# Mutating a nanobody against a Streptomyces RelE/ParE toxin

The target is a type II toxin-antitoxin system RelE/ParE family toxin from an unclassified Streptomyces.

Target sequence: MSWTVTWEPSAVNATVRFLEESPDTLDEVFAASDMLAEDPKPAGSTPWGTSHRRLRVGRWRLLYRIDDANRTLHIEHVGFTA

Starting nanobody, numbered sequentially along the chain: QWQLVESGGGLVQAGGSLRLSCTASGFTGILYLVGWYRQTAGNEREWVAFIIYTGSKTYADSVKGRFTISRDNAKNTVYLQMNSLKPEDTAVYYCAALAKGASGVSWGQGTPVTVSS

A model of the two together, with the target as the first chain:
């Protein structure tokens, strides 16, 4: 059963801003979202605190919270290495 | 070559409603994210709402509870239902999309909305 992936407003807006500078990485960030929907703890992710994990795909870094009660991942922060 | 086409803007009294449409004309792939921004003269554009291809929806605090974003995949169209409109909602509303295979953000040309008191 796949997980619901939601995005905090700031994470979405950061993604839009980073794509203005590095437009050719668009598919990469959404490949990460698809990966998380199928596996909330993929091999390339690491724990961060008690309820969060970080995932790097290419130059994108996602910080997300695992919400087991609602079977939902909340993308709370998006970083990008220029 | 495809484009985003906005429609549904206009003049409306405070407390009224409008429904904006954003159609991805000529597009045949996946729209990962479609959203609405708005802009007033001399200011940066302000995010309003997003809908993600998985169906998840996110709203700015200033519009939460009054605006609803939705998608009709058969028509390749995203809607913004704007209820309980206020003069502060007056802006040019722009549709934006993150399309699979595209380079960067695709922007529409905008549809003006005026809310009179």

Every structure and effect described here rests on a computer prediction of the interface rather than on measurement.

## G101V

The binder's G101, in the CDR3 loop, makes a backbone hydrogen bond to target D27. Does binding rise when it becomes valine? No, predicted binding falls, and the starting sequence remains the working design.

The nanobody docks differently, with V101 only grazing target T4, V5 and T6. The original arrangement may depend on glycine's small size or backbone flexibility.

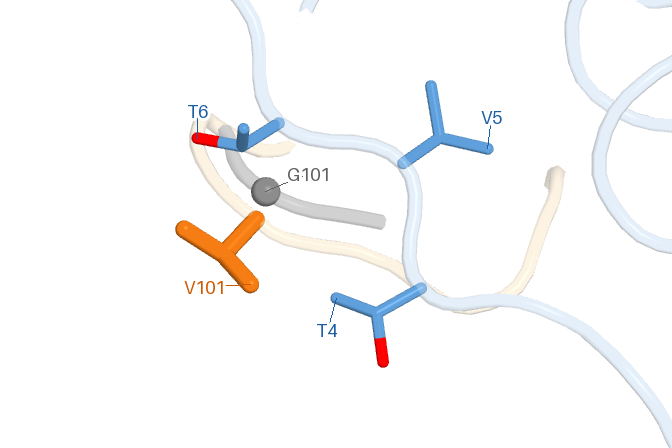
G101V near target T4, V5 and T6, with the old binder overlaid on the new pose (old residue gray, new side chain orange, target residues blue). Only one of the repeated predictions is pictured each time, with dashes for its possible hydrogen bonds; a bond that most other predictions lack is treated as absent in the text.

## L33T

In CDR1, the binder's L33 rests against target V12. Does the L33T variant gain or lose affinity? It loses a great deal of predicted affinity.

No reliable complex emerges. Threonine is shorter and more polar than leucine, so it probably covers this greasy part of the target helix poorly.

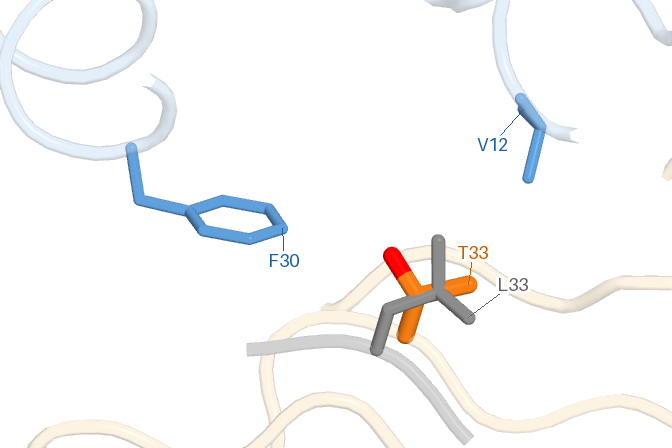
L33T beside target V12 and F30.

## Y32Q and Y53S

This step replaces two binder tyrosines: Y32, which lies against target L26 and F30, and Y53 in CDR2, which touches and hydrogen-bonds to target D34. What are Y32Q and Y53S likely to do to binding? They are predicted to diminish it.

Q32 keeps only target F30, while S53 has no stable partner. Lost aromatic surface is a plausible cause, though either mutation could be responsible.

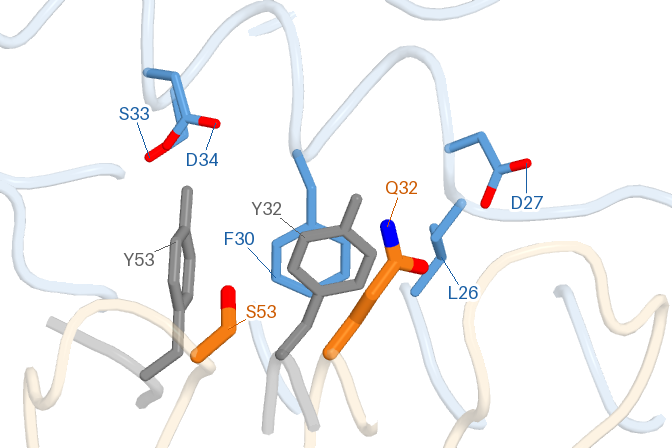
Y32Q and Y53S with target L26, F30 and D34.

## K57I and V105A

The binder's K57, in CDR2, has no consistent target contact, and V105, in CDR3, touches target V16. Do K57I and V105A leave the target bound more firmly? Yes, more firmly in the model, and both join the working design.

The nanobody shifts, so that A105 meets target L19 and I57 skims target P9 and V12. Binder L33 gains target T15 and V16, while binder Y37 loses its hydrogen bond to target N13. Better hydrophobic seating may explain the gain, but neither mutation can be credited alone.

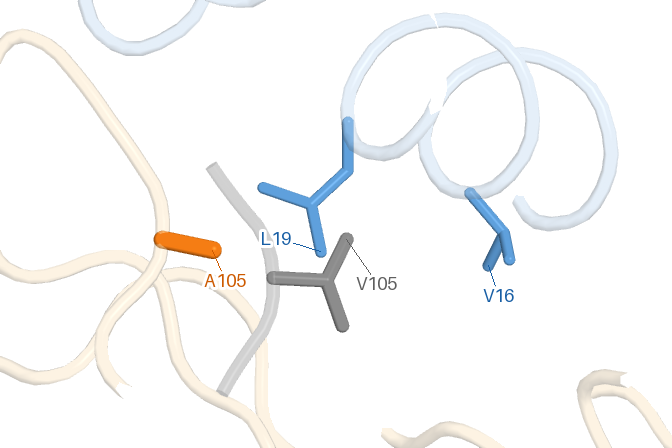
V105A beside target V16 and L19.

## F50Y

In the shifted pose, the binder's CDR2 residue F50 sits against target V16 and L19. Is F50Y favorable or unfavorable for binding? The prediction is strongly unfavorable.

Y50 touches target V12 and V16, and binder Y37 loses its hydrogen bond to target E20. Tyrosine adds only a hydroxyl, which is probably costly to bury among nonpolar side chains.

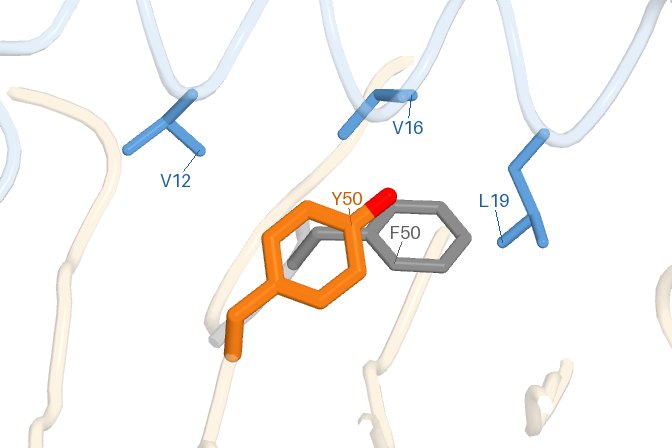
F50Y with target V12, V16 and L19.

## Y53W and T58F

Binder Y53 now hydrogen-bonds to target S33, D34 and the backbone of F30. Further along CDR2, T58 touches target P9, V12 and N13. What is the likely effect of Y53W with T58F? A large predicted loss in binding.

The model cannot place this variant with confidence. Tryptophan lacks tyrosine's hydroxyl and phenylalanine may crowd the helix, but the two effects cannot be separated.

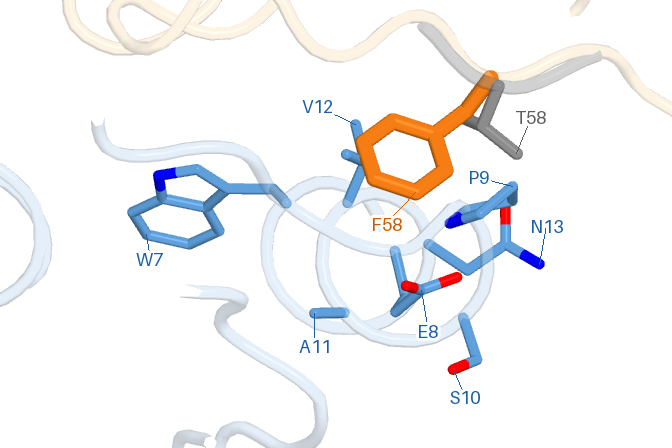
T58F overlaid on the earlier pose, near target P9, V12 and N13.

## T54R

The binder's T54, in CDR2, only brushes target V5 and W7. Does binding rise after T54R? No, it is predicted to fall sharply.

R54 forms a salt bridge with target D34, but binder Y53 loses its hydrogen bonds to that aspartate and to the target F30 backbone. The new charge pair seems to disrupt more valuable interactions next door.

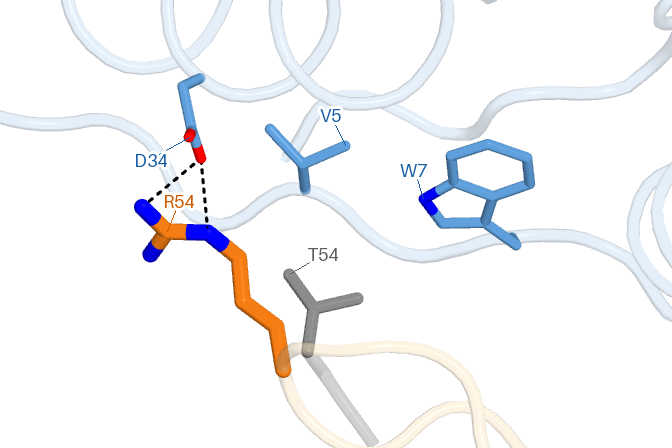
T54R with target V5, W7 and D34.

## Y53P and S56Q

Binder Y53 engages target F30, S33 and D34, while S56, also in CDR2, touches target W7 and hydrogen-bonds to its backbone. Does a variant with Y53P and S56Q gain or lose affinity? Neither: predicted affinity is about the same, and the working design stands.

P53 keeps only its contact with target F30. Q56 preserves the interactions with target W7 and adds a hydrogen bond to target T6. A gain at one position may offset a loss at the other.

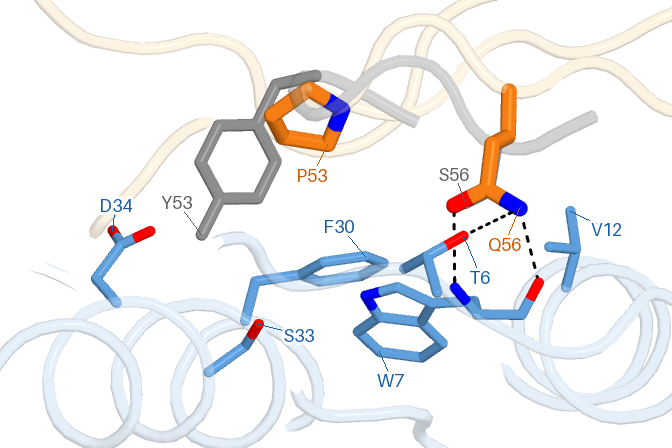
S56Q and Y53P with target T6, W7, F30, S33 and D34.

## G101A

The backbone of binder G101 still hydrogen-bonds to target D27. What is G101A likely to do to binding? It is expected to weaken it greatly.

No convincing pose appears. If even a methyl group is too much, the loop likely needs a very close approach or a conformation that glycine adopts most easily.

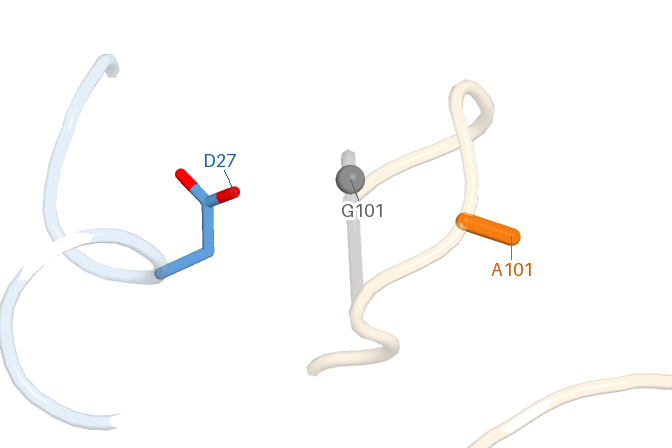
G101A overlaid on the earlier pose, beside target D27.

## Y32F and F50M

Binder Y32 lies against target D27 and F30, and binder F50 against target V16 and L19. Is the target held more firmly after Y32F and F50M? No, far less firmly, according to the prediction.

F32 keeps the same partners, whereas M50 touches only target V12, and binder Y37 loses its hydrogen bond to target E20. This hints that the missing ring at position 50 matters, although the pair leaves the cause open.

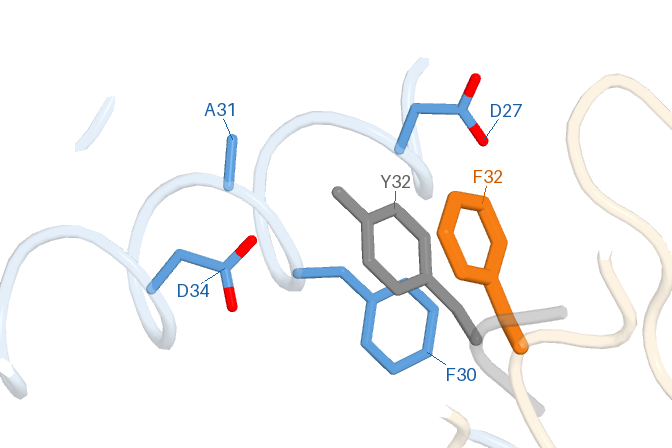
Y32F with target D27, F30, A31 and D34.

## F50H and G104A

While binder F50 covers target V16 and L19, G104 in CDR3 makes only glancing contact with target P23. Are F50H and G104A together favorable or unfavorable? They are predicted to be highly unfavorable.

The docking becomes uncertain. Histidine may be too polar for the hydrophobic patch, alanine may restrict CDR3, or both.

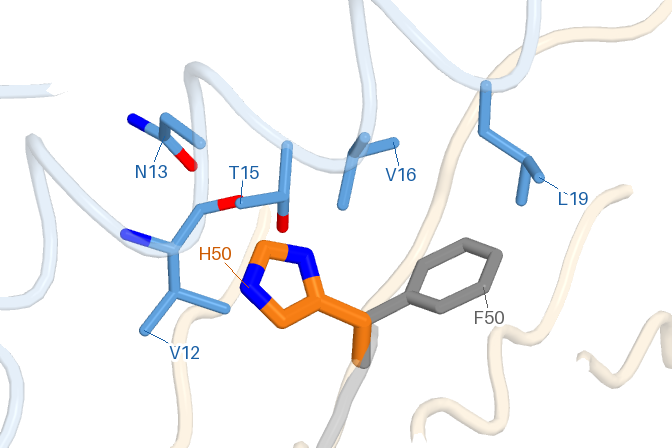
F50H overlaid on the earlier pose, near target V12, V16 and L19.

## L33D

In the working design, L33 nestles among target T15, V16, L19 and F30. What effect is L33D likely to have? A severe loss of predicted binding.

The model finds no dependable pose. Burying a carboxylate here would mean stripping away its water with no positive charge to compensate. Together with L33T, this suggests the site needs a hydrophobic side chain.

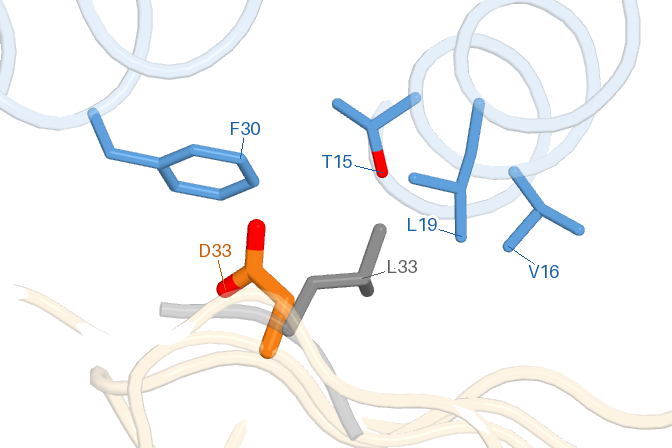
L33D overlaid on the earlier pose, among target T15, V16, L19 and F30.

## S56N

Binder S56 meets a target strand, touching W7 and hydrogen-bonding to its backbone. Does binding rise after S56N? Yes, predicted binding rises, and the mutation enters the working design.

N56 keeps the hydrogen bond and now rests against target T6, although binder L33 loses touch with target V16. The longer amide side chain plausibly fits the strand better while still satisfying its backbone.

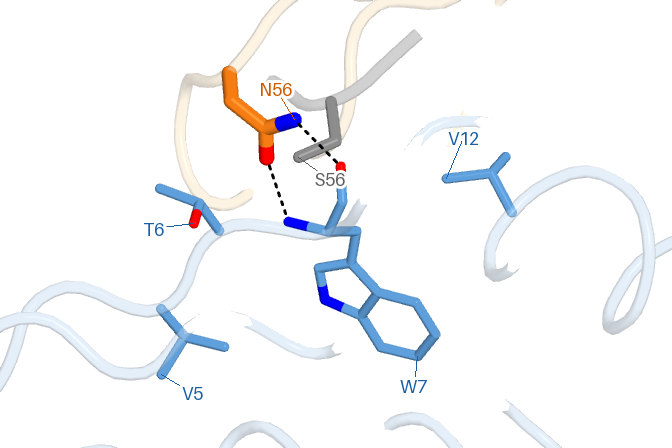
S56N beside target V5, T6 and W7.

## Y32V

The ring of binder Y32 now leans on target F30. Does the Y32V variant gain or lose affinity? It loses heavily in the prediction.

There is no trustworthy pose to inspect. Valine is hydrophobic, but probably too short to replace an aromatic ring against the target's phenylalanine.

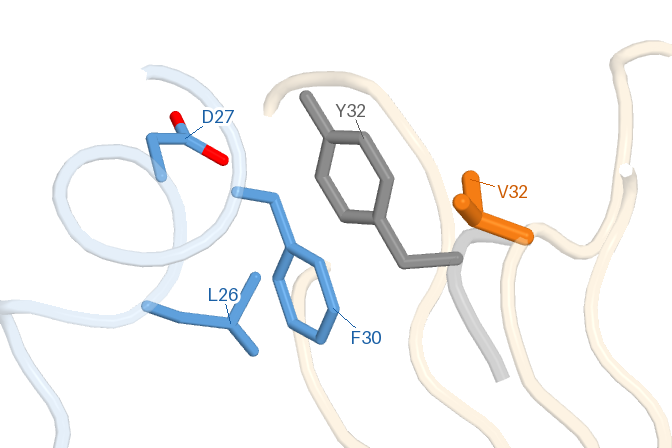
Y32V overlaid on the earlier pose, near target L26, D27 and F30.

## G101M

Binder G101 reaches target D27 through a backbone hydrogen bond. What is a long, flexible methionine likely to do here? It is predicted to diminish binding greatly.

The model settles on no clear placement. Valine, alanine and methionine all do worse than glycine, which suggests that the trouble is having a side chain at all.

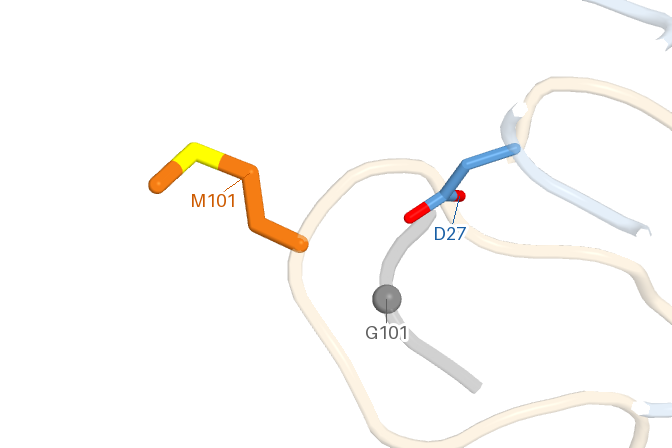
G101M overlaid on the earlier pose, beside target D27.

## T54V

Binder T54 currently sits against target V5. Does T54V, which swaps a hydroxyl for a methyl, leave the target bound more firmly? No, the modelled hold is much weaker.

V54 makes no lasting target contact, and binder Y53 loses its hydrogen bond to target S33. As with T54R, the neighbor suffers, so threonine may help keep CDR2 in shape.

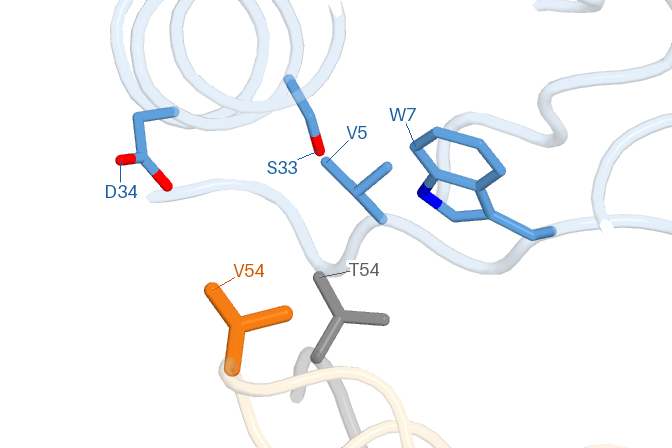
T54V with target V5, W7, S33 and D34.

## L98K

The binder's L98, in CDR3, touches the hydrophobic target residues L19, L26 and F30. Is L98K favorable or unfavorable? It is strongly favorable for predicted binding and becomes part of the working design.

K98 lies along target P23 and L26 and forms a salt bridge with target D27. Elsewhere, binder R45 gains a salt bridge with target E20, and the binder's G104 backbone hydrogen-bonds to target D24. Lysine probably suits this border between greasy and acidic surface, with its carbon chain providing packing and its tip pairing with the charge.

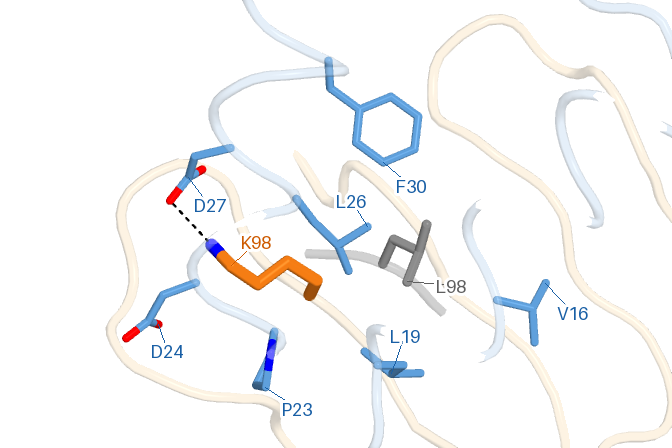
L98K with target L19, P23, L26, D27 and F30.

## T54E and K100L

Binder T54 lightly touches target V5 and W7, and K100, in CDR3, just reaches target D27. What is the likely effect of T54E with K100L? A large drop in predicted binding, so neither is kept.

E54 finds no stable partner, L100 rests against target D27, and binder Y53 again loses its hydrogen bond to target S33. Both mutations make the binder more negative near an acidic helix, which may contribute, but their separate effects are unknown.

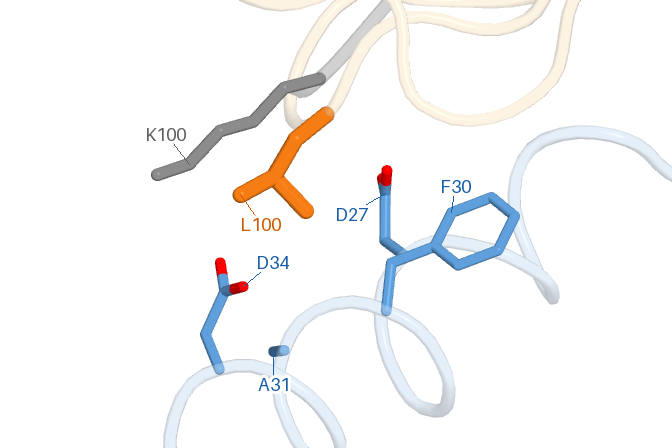
K100L with target D27, F30, A31 and D34.

## What this target wants from a binder

The best design carries S56N, K57I, L98K and V105A. It is predicted to bind far better than the start, with a confidently modelled interface.

Final sequence: QWQLVESGGGLVQAGGSLRLSCTASGFTGILYLVGWYRQTAGNEREWVAFIIYTGNITYADSVKGRFTISRDNAKNTVYLQMNSLKPEDTAVYYCAAKAKGASGASWGQGTPVTVSS

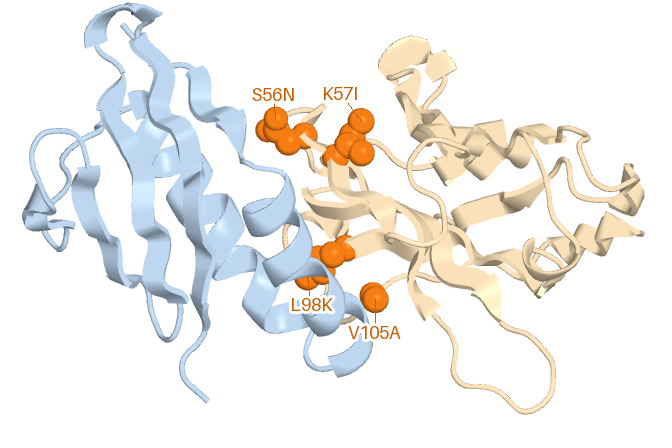
The final complex, with the target pale blue, the binder pale orange and the side chains that differ from the start as orange spheres.

The predictions favor a hydrophobic center over target V12, V16, L19 and F30, supplied by binder L33, F50 and I52 and flanked by the rings of Y32 and W47. Leucine at 33, phenylalanine at 50 and an aromatic ring at 32 look worth keeping.

Around that center, they favor well-placed polar groups. Binder N56 hydrogen-bonds to the target strand at T6 and W7, while binder K98 and R45 pair with target D27 and E20, respectively. Binder Y53 hydrogen-bonds to target S33 and D34, although proline is tolerated there alongside S56Q. The binder's I57 and A105 are supported only as a pair.

On the binder, the predictions argue against polar groups at 33 or 50, a side chain at 101, and replacing T54. Residues that make little contact can still matter, probably by shaping their loops, and a new salt bridge may not pay if it displaces a neighbor's hydrogen bonds.